The target is a putative gamma-glutamylcyclotransferase from Cellvibrionales, possibly a single domain of it: MQAIFLYGSLMDTEIRRHVFADTVSPGQVRPAVARDHRTLTYPGETFPILVPQPGGLVQGEVLLSPNSEALARMAFYEGDEYGMAALNIELENGQQLTAHYNQASNEELPVTEPWCFHQWQRSERDTLVEMCRQYMHRCWGKMSVLEADAVWQELQSLRA

The starting design is a 64-residue minibinder: MSELEKRLRELFKVILENAGVIGGIPSLKRALEIFEEYKEKFPDITEEEFKEFYNEFKRRRQFF

In silico complex, binder last:
Amino acid sequence: MQAIFLYGSLMDTEIRRHVFADTVSPGQVRPAVARDHRTLTYPGETFPILVPQPGGLVQGEVLLSPNSEALARMAFYEGDEYGMAALNIELENGQQLTAHYNQASNEELPVTEPWCFHQWQRSERDTLVEMCRQYMHRCWGKMSVLEADAVWQELQSLRA
Amino acid sequence: MSELEKRLRELFKVILENAGVIGGIPSLKRALEIFEEYKEKFPDITEEEFKEFYNEFKRRRQFF
């Protein structure tokens, strides 16, 4: 697994710092475009889902060459290790490569609104940054993702 | 916590122990394969109950 396409909260540098700690260097993350795709807001939530869309464009990032700890941390944060889908992405220099992304579990739901990273950063990110900081600090390396779910639910209830 | 929820968490723990995961949960398909292997230990849990638990767990954690 050489390349991971980032299209949501992991494009935020502070979120990445809490999730990956020192396992990912700044040079490992580069701008990348996914053609014929679009990010849409998951109904009732603040996070995106990445969907095929002819003519669409997603300006995201690629995480290059993550080591095994970085991958494990990402899985712990996102909760899912399997179902990683693949897509072609384009780097700034025009280079094409295959990357993998965490495909959101979705049933057939109506999806009605585009998801905009910068709008999310203005309105939603500070809450997630703090939740992510506490979640990774309290749980990573100390418990399973199933046990960590109780901590995550606690953190969510404190924001409600 | 309900008794069913306690049993579902015990099942999910067994699934995690057998799925070869590095930090997250396995796919639903893989989870169901393992559940089938352990069905005799969990006769009180239906496939539908497990699917609902699994999907709710994943939904709470989709904040990519």

The site includes the target's acidic loop around E78, D80 and E81, the aromatics F47, Y77 and W152, and a helix bearing V145, L146 and D149. The binder meets it with helices 1 and 3, a loop around position 22, and its C-terminal tail. All structures and binding effects here are computational predictions, with no experimental measurements behind them.

## Variant 1: I22F

The swap I22F is inferior to the starting design by the score. In the binder's loop, I22 packs against the target's L71, A72 and E81, and its backbone hydrogen-bonds to E81. The phenylalanine variant cannot be placed reliably, so its contacts are unknown. A rigid ring may fit poorly here.

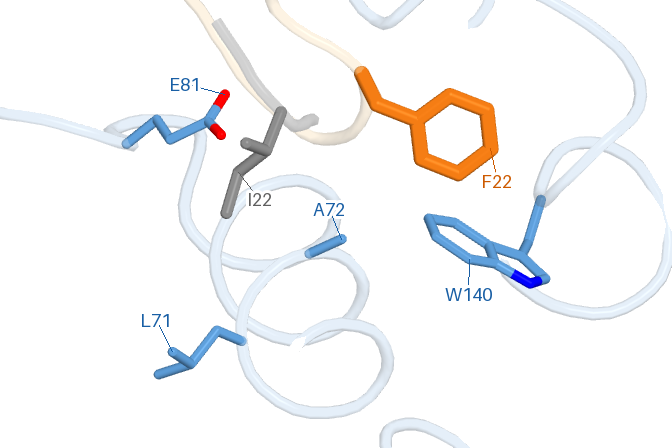
I22F near the target's L71, A72, E81 and W140, with the old side chain gray, the new one orange and target residues blue. In every panel, a dashed line is a polar contact in that particular model; a bond that most other predictions lack is treated as absent in the text.

## Variant 2: F64P

F64P, at the binder's C-terminus, is superior by the score and is carried forward. F64 lies against the target's N102 and A104; proline instead touches F47 and L128, keeping a backbone hydrogen bond to S9. Its compact ring restricts the backbone, which may help seat the tail.

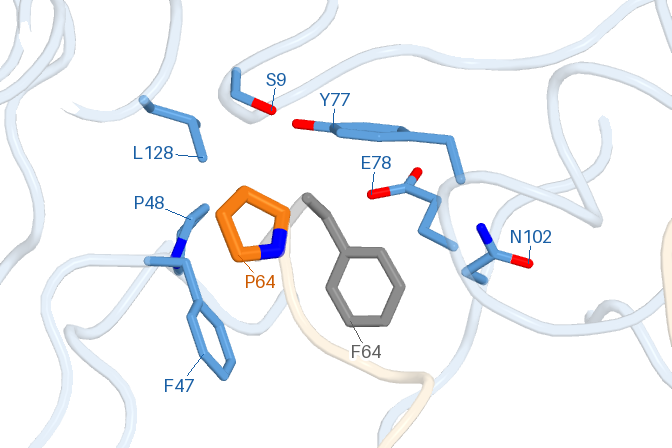
F64P with the target's S9, F47, N102 and L128.

## Variant 3: Q62M

By the score, the tail swap Q62M is inferior to the best design so far. Glutamine hydrogen-bonds to the target's Q103 and S105 and rests against A104. Methionine, which has no amide, gives up these contacts and lies against F47. That relocation may suit the tail less well.

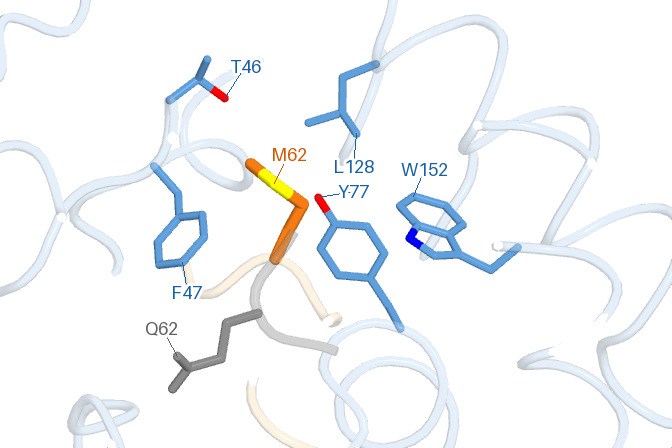
Q62M, with the old binder laid onto the new pose, near the target's T46, F47, Y77 and W152.

## Variant 4: R61M

R61M, in helix 3, is probably inferior by the score. Arginine hydrogen-bonds to the target's Y135 and the backbone of A75 and F76, while leaning on V145. Methionine offers nonpolar contact with Y135, D149 and W152, but cannot donate to backbone carbonyls, a plausible reason for the apparent loss.

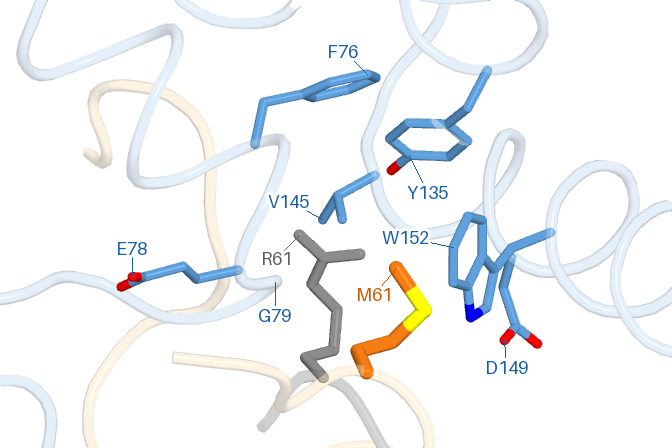
R61M among the target's F76, Y135, V145, D149 and W152.

## Variant 5: R61A

Shortening the same residue with R61A gives an inferior design by the score. Alanine loses the arginine's hydrogen bonds and packing, and only grazes the target's Y77, E78 and G79. Together with methionine, it suggests that this position needs both reach and hydrogen-bond donors.

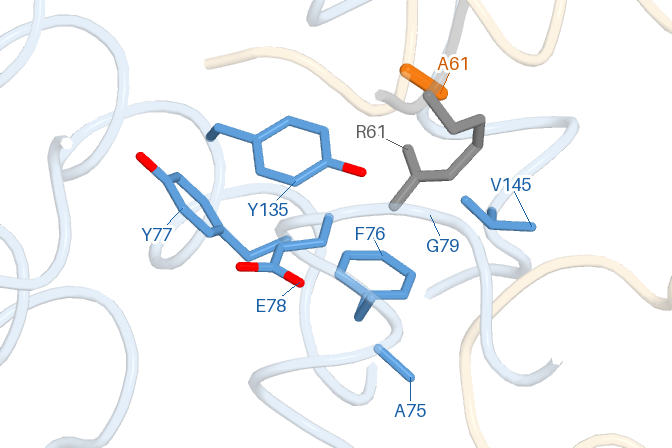
R61A with the target's A75, F76, Y77, E78, G79 and Y135.

## Variant 6: L16I

The helix 1 swap L16I proves inferior by the score. Leucine only brushes the target's S144, V145 and L146, whereas isoleucine packs against L146, so the local contacts do not explain the result. Branching next to the backbone may suit the helix less well, and the binder's R61 and Q62 also lose some packing.

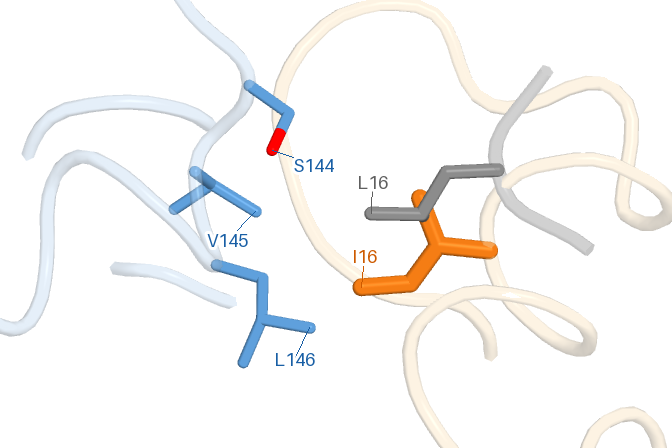
L16I beside the target's S144, V145 and L146.

## Variant 7: R60K

Exchanging one positive residue for another in helix 3, R60K is inferior by the score. Both form a salt bridge with the target's D149, so charge alone does not account for the difference. Arginine's broad guanidinium group may hold the carboxylate better. The binder's Q62 also slips off A104.

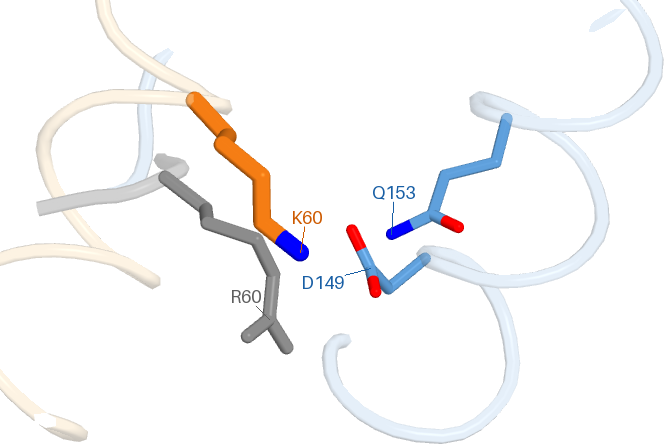
R60K with the target's D149 and Q153.

## Variant 8: F63R

F63R is superior by the score and joins F64P in the best design so far. In the tail, phenylalanine sits against the target's F47, Y77 and W152. Arginine keeps F47 and W152, adds contact with E78, and hydrogen-bonds to the backbone of Y77. It likely suits this spot because it can lie along aromatic rings while donating to a carbonyl.

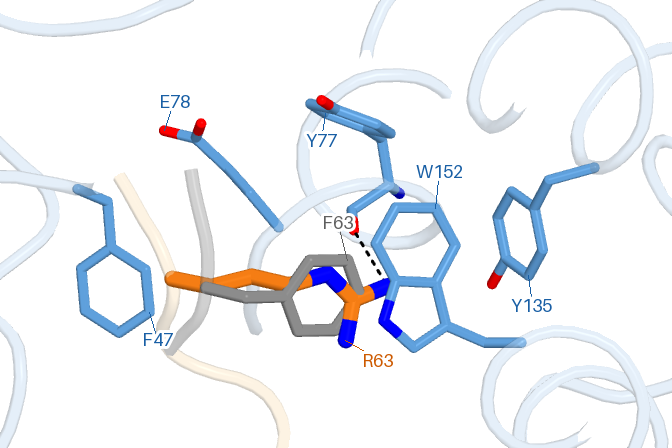
F63R among the target's F47, Y77, E78 and W152.

## Variant 9: N55E

With N55E, the score is essentially unchanged, and the swap is not kept. Neither asparagine nor glutamate at this helix 3 position makes lasting contact with the target, which fits the indifference to added charge.

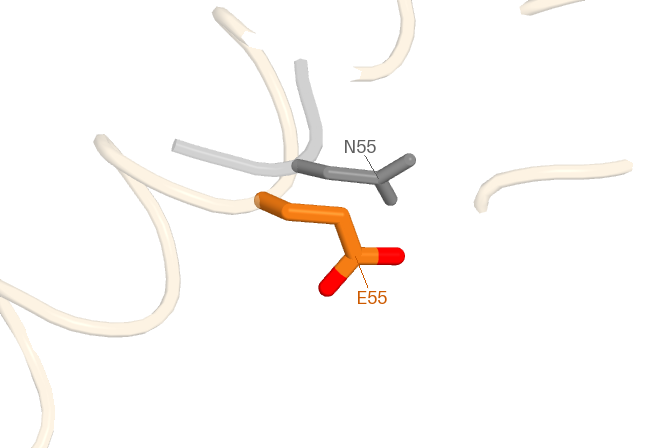
N55E, with no target residue close enough to be drawn.

## Variant 10: I25Y

The loop swap I25Y is about level by the score, so isoleucine stays. I25 rests against the target's D80; tyrosine does too, and also reaches V145. There seems to be room for a ring, though the extra contact brings no predicted benefit.

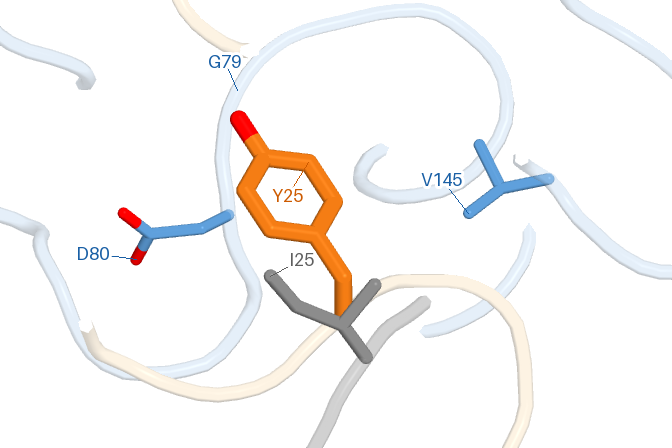
I25Y near the target's G79, D80 and V145.

## Variant 11: G23V, R61L and Q62N

Made together, G23V, R61L and Q62N are inferior by the score. In the loop, valine replaces glycine's backbone hydrogen bond to the target's F76 with one to E81, and packs against A72, A75 and F76. Leucine at 61 touches only G79, losing arginine's bonds to F76, Y135 and D149 and its V145 contact. Asparagine at 62 bonds to the Q103 backbone instead of S105. The earlier swaps at 61 make R61L a suspect, but the three effects cannot be separated.

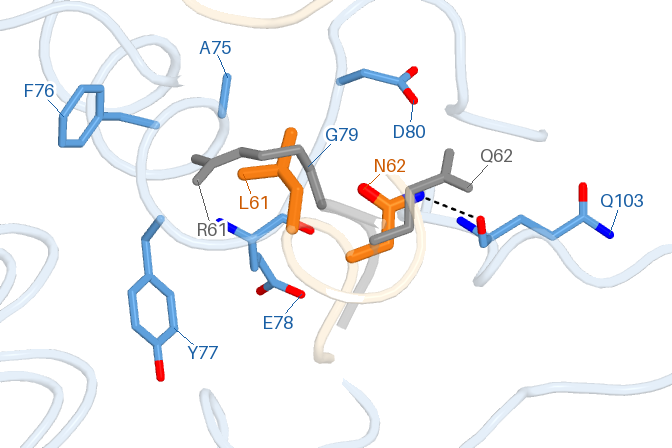
R61L and Q62N with the target's F76, G79, D80 and Q103.

## Variant 12: P64L

At the C-terminus, P64L comes out inferior by the score. Leucine keeps proline's contacts with the target's S9, F47 and A104, loses Y7, and adds N102 and a backbone hydrogen bond to E78. Nearby, the binder's R61 loses Y135 and R63 loses F47. Since proline outperforms both leucine and phenylalanine, its shape and stiffness may matter more than hydrophobic bulk.

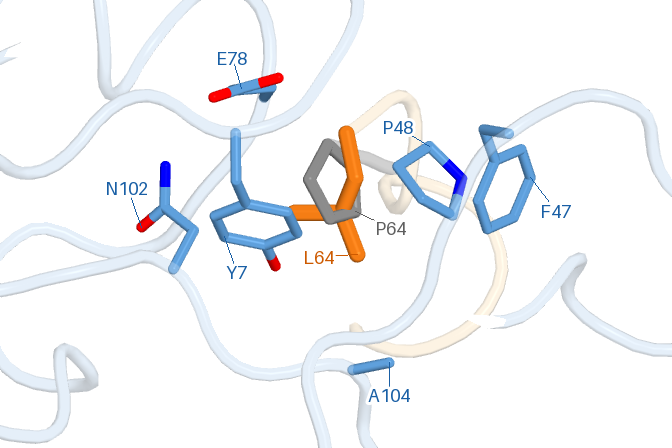
P64L among the target's Y7, F47, E78, N102 and A104.

## Variant 13: Q62L

Q62L makes little difference to the score and is not carried forward. Leucine trades glutamine's hydrogen bond to the target's S105 for packing against N102 and A104. That bond therefore looks replaceable, and lost polarity alone is unlikely to explain the earlier methionine result.

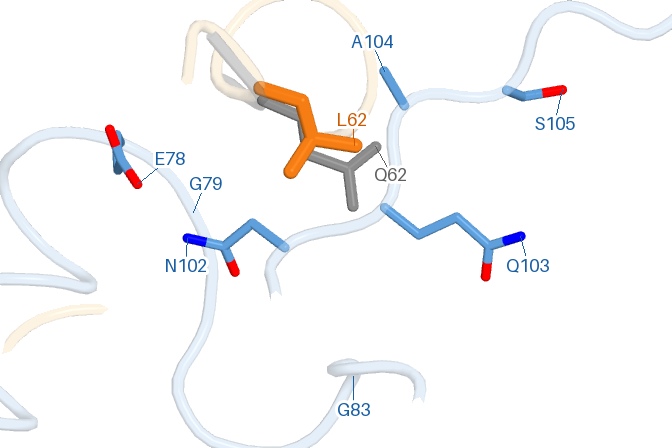
Q62L near the target's N102, Q103, A104 and S105.

## Variant 14: R9N, I22K and F53W

The combination of R9N, I22K and F53W is superior by the score, and all three swaps are kept. In helix 1, position 9 just skims the target's L146 before and after. In the loop, lysine gives up isoleucine's packing against A72 and W140 and makes a backbone hydrogen bond to E81. In helix 3, tryptophan reaches L146, where phenylalanine had no persistent contact.

Covering a hydrophobic residue and bringing a flexible, positive side chain toward an acidic loop could both help, but no swap can be credited alone. The gain comes even though the binder's R61 loses its bond to Y135.

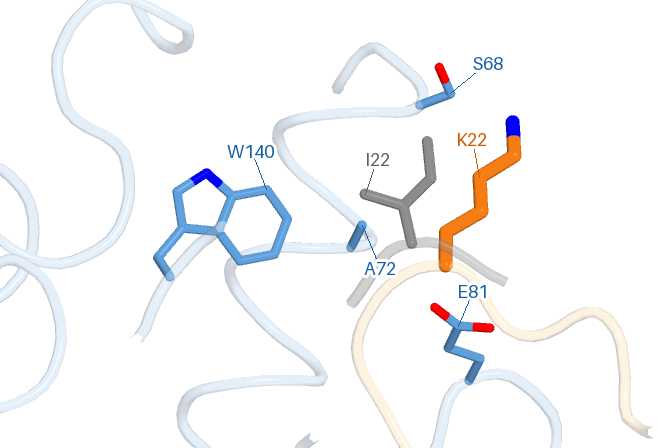
I22K with the target's S68, A72, E81 and W140.

## Variant 15: R63F

Restoring the original tail residue with R63F is far inferior by the score. Arginine touches the target's Y77, E78 and W152 and hydrogen-bonds to the Y77 backbone; phenylalanine keeps only the packing against Y77. The binder's I25, R59 and R60 lose contacts too. Arginine is thus preferred in two backgrounds, supporting the idea that this spot rewards a donor as well as packing.

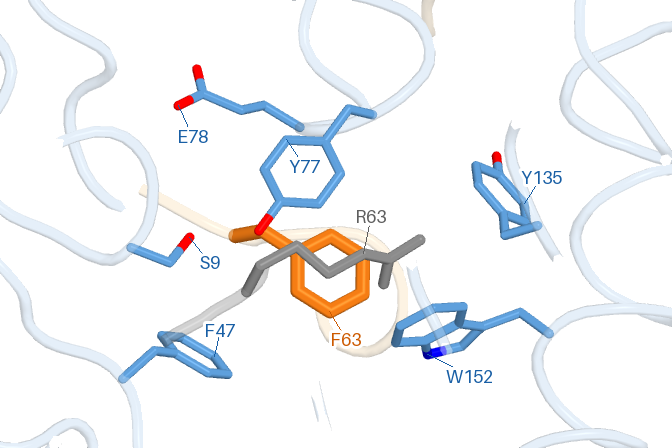
R63F among the target's F47, Y77, E78 and W152.

## Variant 16: I25L

By the score, I25L is inferior to the best design so far. Isoleucine lies against the target's D80, while leucine makes only glancing contact with Y82 and V145. The binder's K22, G23 and G24 all lose their backbone hydrogen bonds to E81. Tyrosine kept the D80 contact and was tolerated, so that contact may help position the loop.

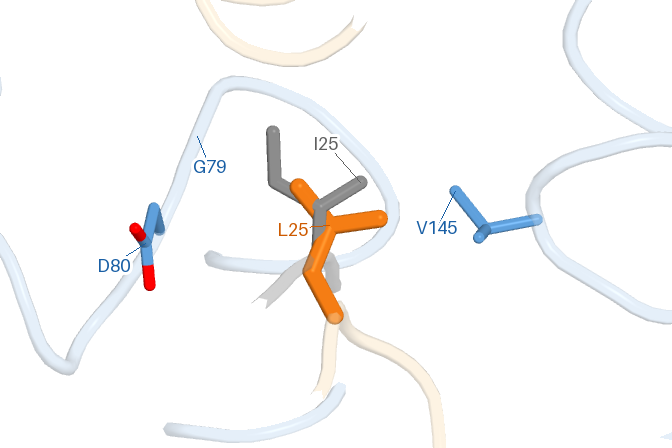
I25L near the target's G79, D80 and V145.

## The resulting design

The best design overall comes from variant 14 and carries R9N, I22K, F53W, F63R and F64P. It is far superior to the start by the score, and its interface is predicted with confidence.

Its sequence is: MSELEKRLNELFKVILENAGVKGGIPSLKRALEIFEEYKEKFPDITEEEFKEWYNEFKRRRQRP

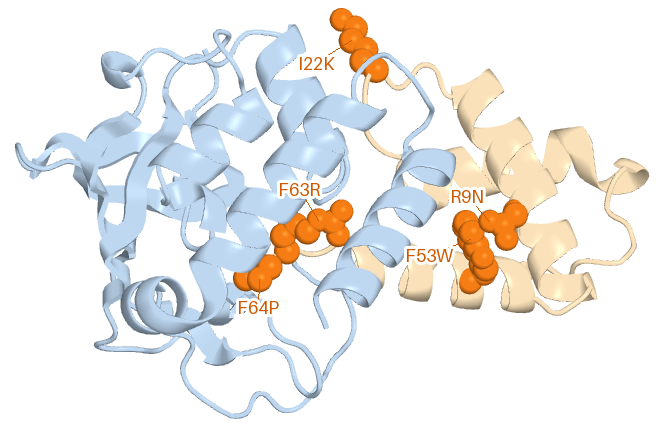
The whole complex, with the target pale blue, the binder pale orange and side chains that differ from the start as orange spheres.

## What this target wants

The predictions favor a run of arginines where the binder's helix 3 becomes its tail. R60 pairs with the target's D149, R61 donates to the backbone of A75, F76 and G79, and R63 bonds to the Y77 backbone while lying against W152. Proline is preferred at 64, beside the target's S9, W120 and L128.

On the acidic loop, the favored design offers backbone hydrogen bonds from positions 22 to 24 to the target's E81, while the binder's I25 packs against D80 and K58 forms a salt bridge with it. The hydrophobic F12, L16, W53 and F57 cover the target's V145 and L146, although the separate contribution of W53 is unknown.

There is some predicted latitude for glutamate at 55, tyrosine at 25 and leucine at 62. The predictions argue against phenylalanine at 22 or 63, lysine at 60, alanine and probably other nonpolar residues at 61, methionine at 62, and leucine or phenylalanine at 64. Even exchanging leucine and isoleucine is disfavored at 16 and 25, where side-chain shape appears to matter.